# Side chains at the interface of a minibinder and tetratricopeptide repeat protein 9A

Target, tetratricopeptide repeat protein 9A: GLRPPAGDGERASRGASPAGAPNPGRLSEEQSKTVEAIEIDCYNSLAACLLQAELVNYERVKEYCLKVLKKEGENFKALYRSGVAFYHLGDYDKALYYLKEARTRQPTDTNVIRYIQLTEMKLSRCSQREKEAM

Starting minibinder, 67 residues: MPDPDDDDDDSRSSAEAERLAFEGMEDLVESILRRLRRGEDEDEADEFIARLRRFFKKYEDEFERRQ

Backbone model:
Amino acid sequence: GLRPPAGDGERASRGASPAGAPNPGRLSEEQSKTVEAIEIDCYNSLAACLLQAELVNYERVKEYCLKVLKKEGENFKALYRSGVAFYHLGDYDKALYYLKEARTRQPTDTNVIRYIQLTEMKLSRCSQREKEAM
Amino acid sequence: MPDPDDDDDDSRSSAEAERLAFEGMEDLVESILRRLRRGEDEDEADEFIARLRRFFKKYEDEFERRQ
């Protein structure tokens, strides 16, 4: 018979660990990616829930968002919420950094645009106060 | 002369319940993540995550009702 495409149909390269291989204490690459996705979902959900509270703990929001960004640096929600948290914590330089990163991912998001404007106003007033306090 | 502490008893009880629910959720998440990182049972992990997502959804729905 004519040559089957040796690289396409047959090999799917079964060199990866078989599913369900017993290896206590060590995760396969696919298992690690699944755990990582679950971690990201959990931390994003916790941050979203904290932001809905009557009194928001922005330090805790920041902590969860940064855990997400350690694993998925372009995650829009975590970038945006990090910026919001830093803004309310008074770290406007970091707030602006994360908000601009979020804008790169979703340039038309009105909440991101609003927080950039708020942050830039805060930074402008800080700079003007420094000049006047000479 | 209104005293805010007297007027806030129900609000404080609701806010404290909210805080305790958050702490419970955080503890549950960390417990589940700890087990997952040790490779302890991917199938139970999916069940735990599904329970956790229903809990988050219920909590989010309560906030929307208060809005």

The site was a mostly helical surface on which the target's Val35, Ile38, Cys42, Leu46, Cys49 and Leu50 formed a nonpolar strip, bordered by its Glu39, Asp41, Tyr43, Arg60 and Tyr64. The binder lay against it with two helices joined by a loop. All structures and binding effects described here were predicted by computation, and none was measured.

Each mutant carried a substitution in the binder and was compared with the parent sequence, meaning the best design up to that point.

## The connecting loop and the start of helix 2

Gly39Ala, in the loop, came out ahead in the prediction and became the parent sequence. Alanine only grazed target Leu27, as glycine had. The binder shifted, however, bringing its Met25 against target Leu46 and Cys49 and its Phe56 against target Cys42. Alanine allows fewer backbone conformations than glycine, so it may have helped by changing how the loop positioned the helices.

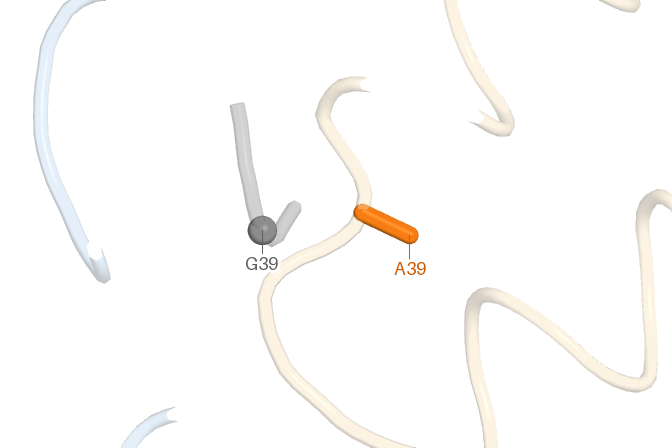
Gly39Ala, with the old binder laid onto the new pose: the old side chain is gray, the new one orange, and target residues, blue in close-ups, are here too distant to draw. The close-ups each come from a single predicted structure, whose polar contacts are dashed; the text goes by what most predictions agree on, which may be fewer bonds.

Ile49Ala, in helix 2, finished about level with the parent sequence and was not kept. The pose shifted, and alanine still rested on target Ile38, suggesting that isoleucine's extra bulk was dispensable here.

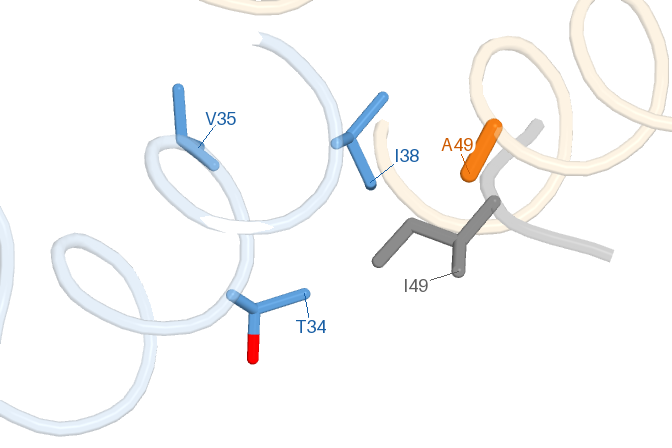
Ile49Ala with target Thr34, Val35 and Ile38.

Ala45Phe, a turn earlier in that helix, came out behind and was dropped. Alanine had made no stable contact, whereas the ring reached target Leu27, Gln31, Thr34 and Val35. But the binder moved, and its Glu42 lost its packing against target Gln31. That rearrangement may have cost more than the new contacts supplied.

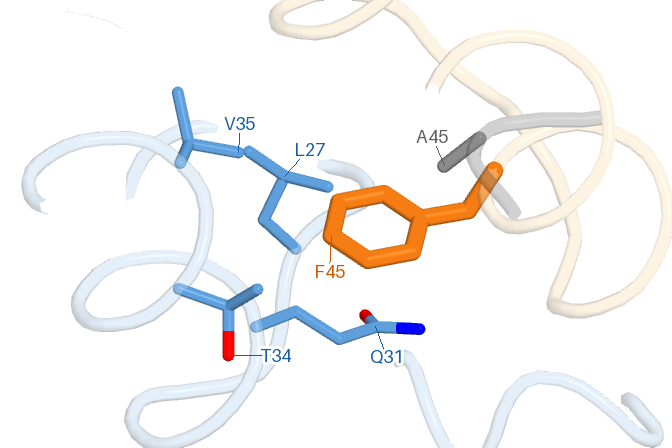
Ala45Phe with target Leu27, Gln31, Thr34 and Val35.

## The two ends of the interface

The prediction was essentially unchanged by Ala15Gly, early in helix 1, and the parent sequence stood. Neither residue had a lasting contact with the target.

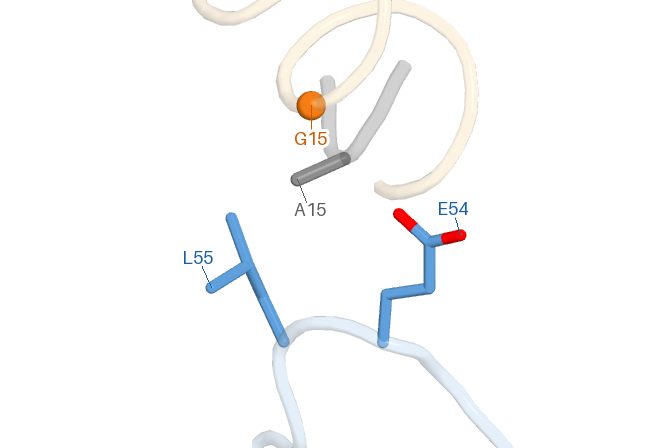
Ala15Gly with target Glu54 and Leu55.

At the opposite end, Glu42Val in helix 2 fell behind and was discarded. Glutamate had packed against target Gln31, while valine, in a shifted pose, only brushed target Leu27 and Gln31. A short, branched side chain was probably a poor replacement for a long polar one beside the glutamine.

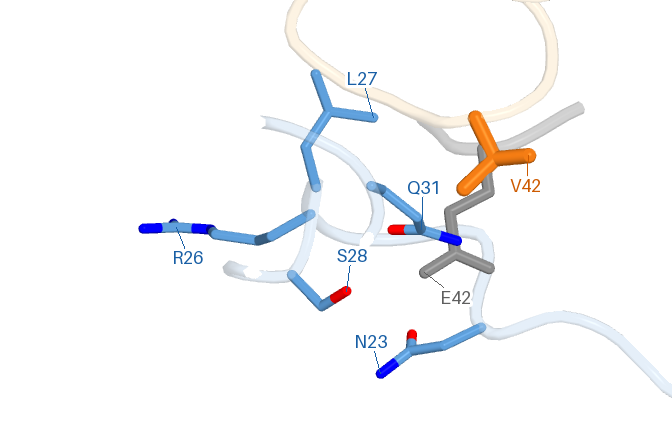
Glu42Val with target Asn23, Arg26, Leu27, Ser28 and Gln31.

Ser14Asp, in helix 1, roughly tied with the parent sequence and was not adopted. Although the pose changed, neither serine nor the negatively charged aspartate engaged the target consistently.

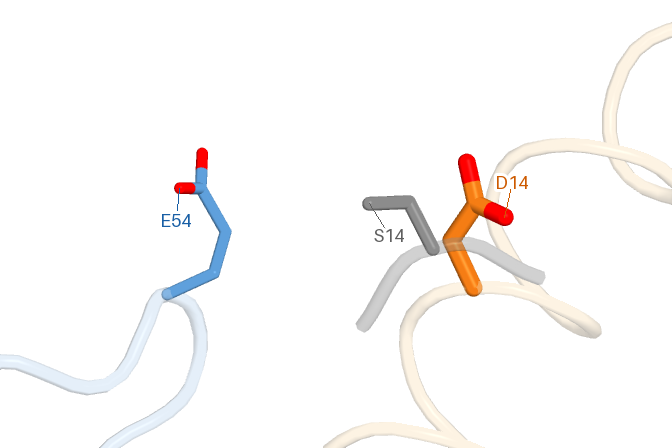
Ser14Asp with target Glu54.

## Along helix 1

Phe22Trp came out far behind in the prediction, so phenylalanine stayed. Both rings lay on target Cys49, Leu50 and Ala53, but with tryptophan the binder shifted, separating its Glu18 from target Ala53 and its Met25 from target Cys49. This nonpolar patch apparently accommodated the larger ring only at the expense of neighboring contacts.

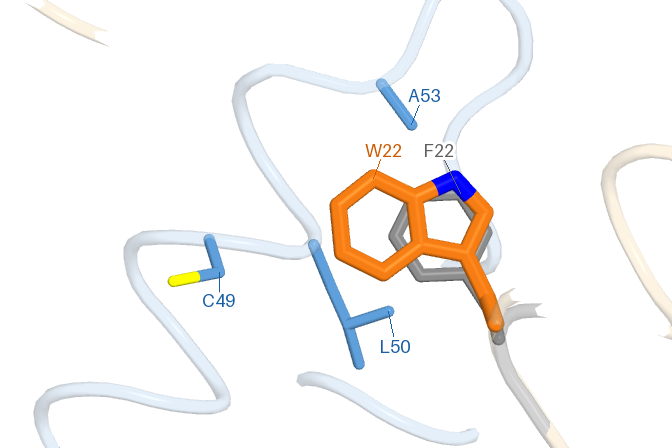
Phe22Trp with target Cys49, Leu50 and Ala53, the old binder superimposed on the new pose.

Leu33Ala landed far behind and was rejected. Leucine had fitted against target Glu39, Cys42 and Tyr43, and the mutant could not be placed on the target with confidence. Its contacts were therefore unknown, but alanine was probably too short to fill the space between those side chains.

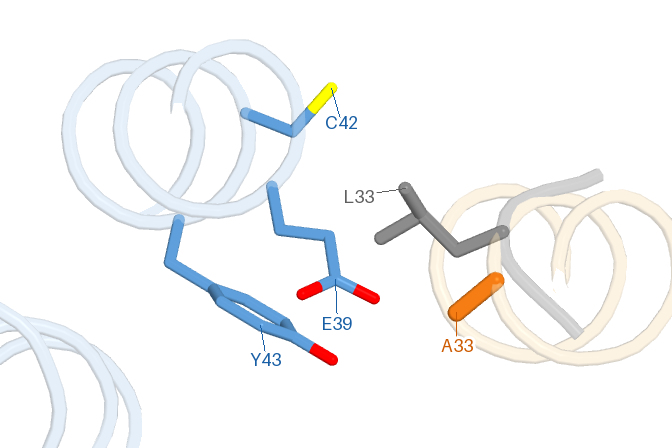
Leu33Ala laid onto the earlier design's pose, with target Glu39, Cys42 and Tyr43.

The charge reversal Arg19Glu put the mutant behind, and arginine was retained. The pose shifted, but neither side chain held a steady contact with the target, so the contacts did not explain the result.

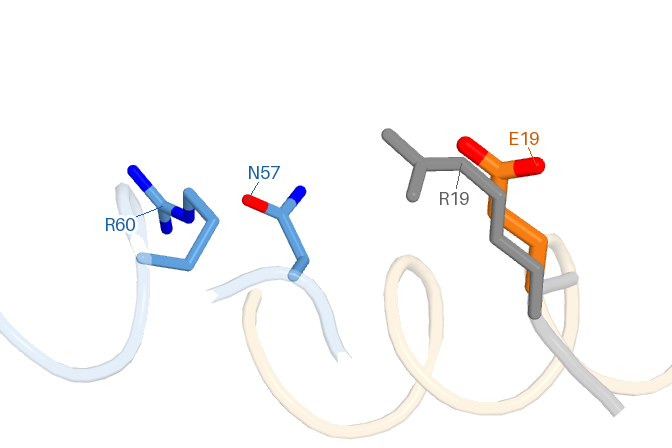
Arg19Glu with target Asn57 and Arg60.

## Helix 2 and the middle of the strip

With Phe56Ile, the mutant came out ahead in the prediction and became the parent sequence. Phenylalanine had covered target Cys42, Ser45 and Leu46, whereas isoleucine sat against target Asp41 and Cys42. As the binder moved, its neighboring Phe55 settled onto target Cys42 and Leu46. The smaller residue may have let the helix bring a different ring onto the nonpolar strip.

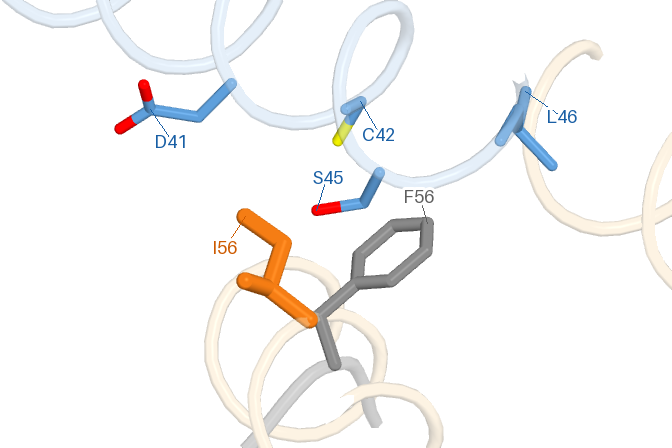
Phe56Ile with target Asp41, Cys42, Ser45 and Leu46.

Glu60Lys, a turn farther along, came out about even and was not carried forward. Neither residue made a persistent target contact, consistent with the charge mattering little there.

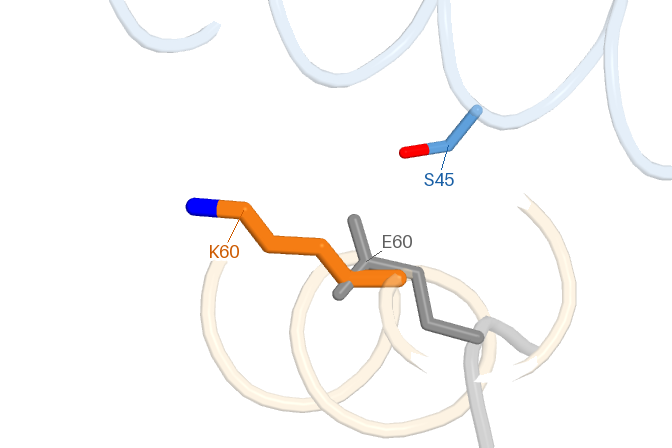
Glu60Lys with target Ser45.

## The loop end of the interface

Glu40Ile, in the loop, fell far behind and was set aside. Glutamate had packed against target Arg26, and no reliable pose emerged for the mutant. An acidic residue may have suited the positively charged neighbor, or the branched isoleucine may have disturbed the loop's shape.

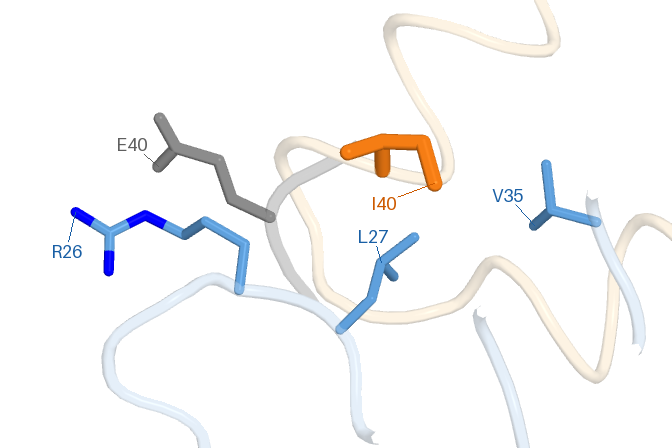
Glu40Ile laid onto the earlier design's pose, with target Arg26, Leu27 and Val35.

The prediction placed Glu42Leu, in helix 2, far behind, and glutamate remained. Leucine packed against target Gln31, which glutamate only skimmed in this parent sequence, and binder Ile56 gained contact with target Ser45. Yet the shifted pose took binder Val29 and Leu33 off target Cys42, and binder Leu52 off target Ile38. A closer fit at the edge seemed to have been paid for in the center. Both nonpolar replacements at this position had now trailed glutamate.

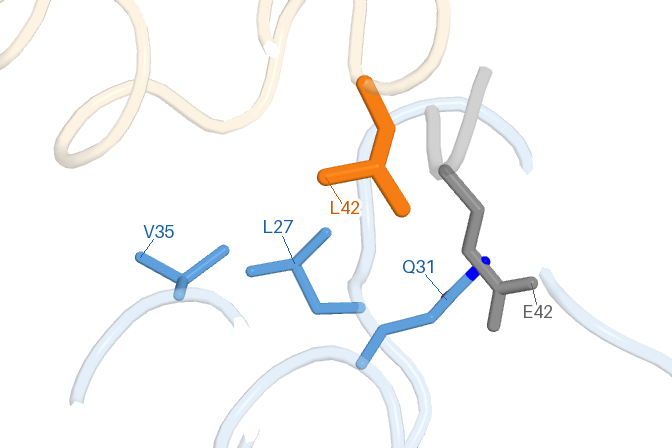
Glu42Leu with target Leu27, Gln31 and Val35, the old binder superimposed on the new pose.

Ala45Phe, tried again on the current parent sequence, came out ahead and was carried forward. Where alanine had lightly touched target Leu27 and Gln31, the ring packed against both, and against target Thr34 and Val35. This time the pose held, with binder Ile56 gaining contact with target Ile38 as binder Arg53 lost it.

The parent sequences for the two attempts differed only by Phe56Ile, so the value of the ring depended on that substitution. Plausibly, the binder now sat where a large nonpolar side chain could cover this end of the strip without displacing the rest.

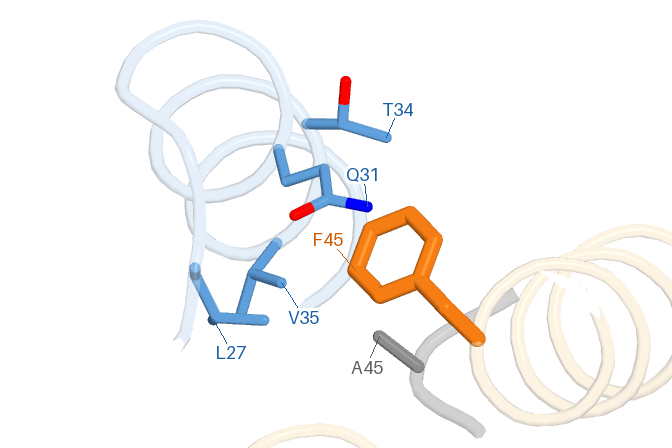
Ala45Phe with target Leu27, Gln31, Thr34 and Val35.

## Helix 1 from the rim to the center

Glu18Tyr came out behind and was not retained. Glutamate had packed against target Ala53 and hydrogen-bonded to the backbone of target Glu54, despite lying near that residue's negative charge. Tyrosine removed this pairing of like charges, kept the Ala53 contact and bonded to the backbone of target Cys49 instead.

Elsewhere, binder Met25 lost target Leu46 and Cys49, and binder Phe22 exchanged target Ala53 for Leu46. Binder Arg37 gained packing on target Val35 but came near the positive charge of target Lys71. The lost packing and possible new repulsion may have outweighed any local relief.

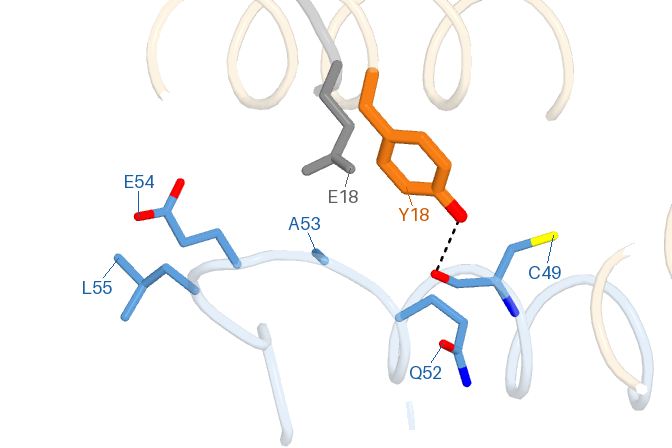
Glu18Tyr with target Cys49, Gln52, Ala53, Glu54 and Leu55.

Over on helix 2, a repeat of Glu60Lys finished about level, leaving the parent sequence in place. As before, neither side chain engaged the target steadily.

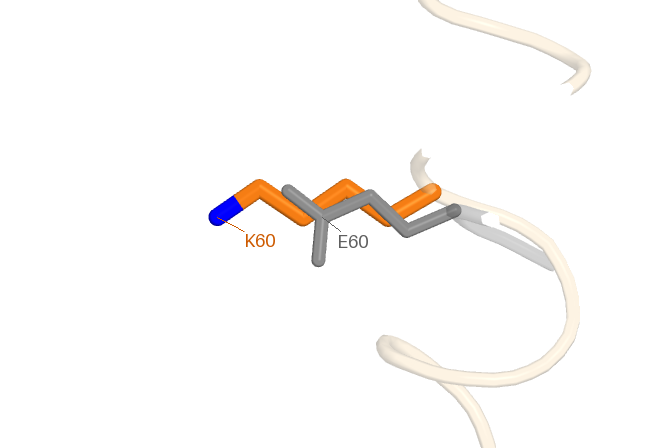
Glu60Lys, with no target residue near enough to draw.

Val29Ala, in the middle of helix 1, ended up behind in the prediction, so valine was kept. Valine had spanned target Cys42 and Leu46, but alanine reached only Leu46, and binder Leu52 also lost contact with target Cys42. Removing two methyl groups probably left the center of the strip underpacked.

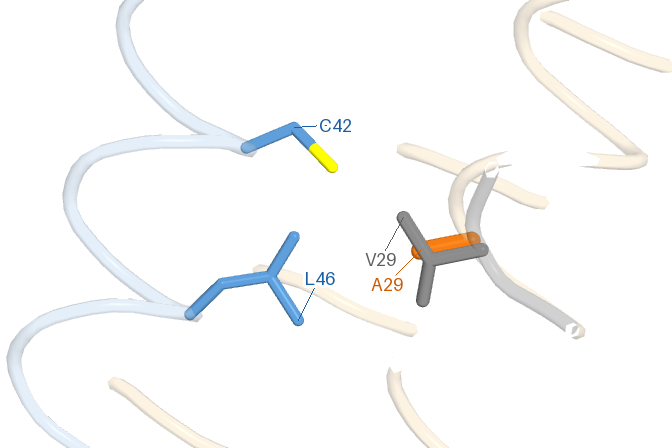
Val29Ala with target Cys42 and Leu46.

Ser31Glu, in the same helix, came out neither ahead nor behind and was not taken up. The position had no stable target contact with either residue.

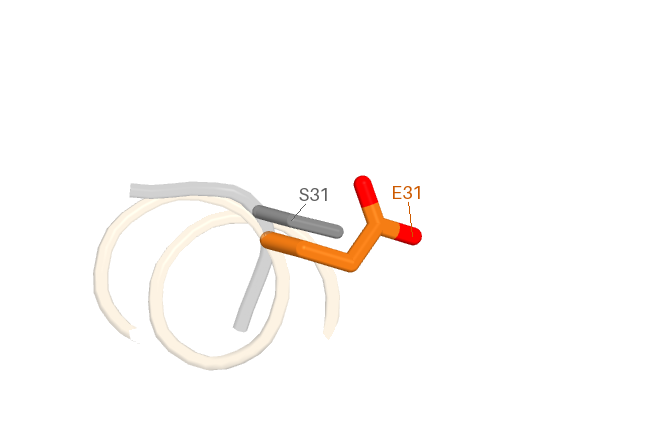
Ser31Glu, with no target residue close enough to show.

## The interface as a whole

The best design combined Gly39Ala/Ala45Phe/Phe56Ile. It came out far ahead of the starting design in the prediction, and its interface was modelled with confidence.

Final sequence: MPDPDDDDDDSRSSAEAERLAFEGMEDLVESILRRLRRAEDEDEFDEFIARLRRFIKKYEDEFERRQ

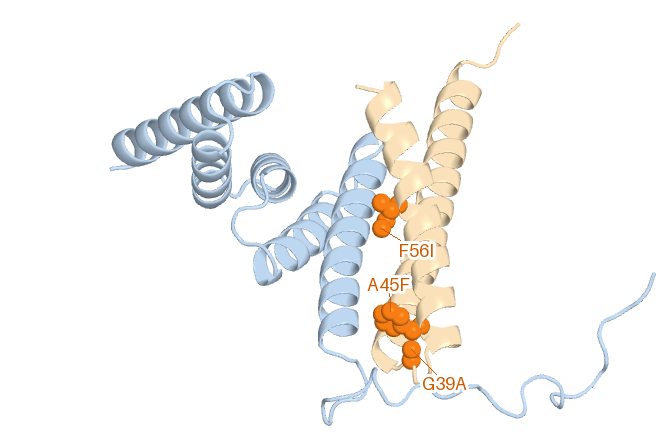
The final complex, with the target pale blue, the binder pale orange and the side chains that differ from the start as orange spheres.

The predictions favored nonpolar side chains of well-matched size along the target's strip. On binder helix 1, these were Phe22, which did much better than the larger tryptophan, and Val29 and Leu33, which both beat alanine, with Met25 packing alongside. On helix 2, they favored isoleucine over phenylalanine at position 56 and, with that in place, phenylalanine at 45. Binder Ile49, Leu52, Phe55 and Tyr59 also lined the strip, although position 49 tolerated alanine when tested.

At the border, binder Glu26 and Arg37 formed modelled salt bridges with target Arg60 and Glu39, respectively, and binder Glu30 hydrogen-bonded to target Tyr43, though no mutant tested these. Among the binder's tested edge and loop positions, the predictions preferred glutamate at 18, 40 and 42, arginine at 19 and alanine at 39, and were indifferent to the substitutions at 14, 15, 31 and 60. They argued against trimming binder positions 29 and 33, enlarging the ring at 22, and replacing those edge glutamates with more hydrophobic residues, especially where a new local contact came with lost packing along the strip.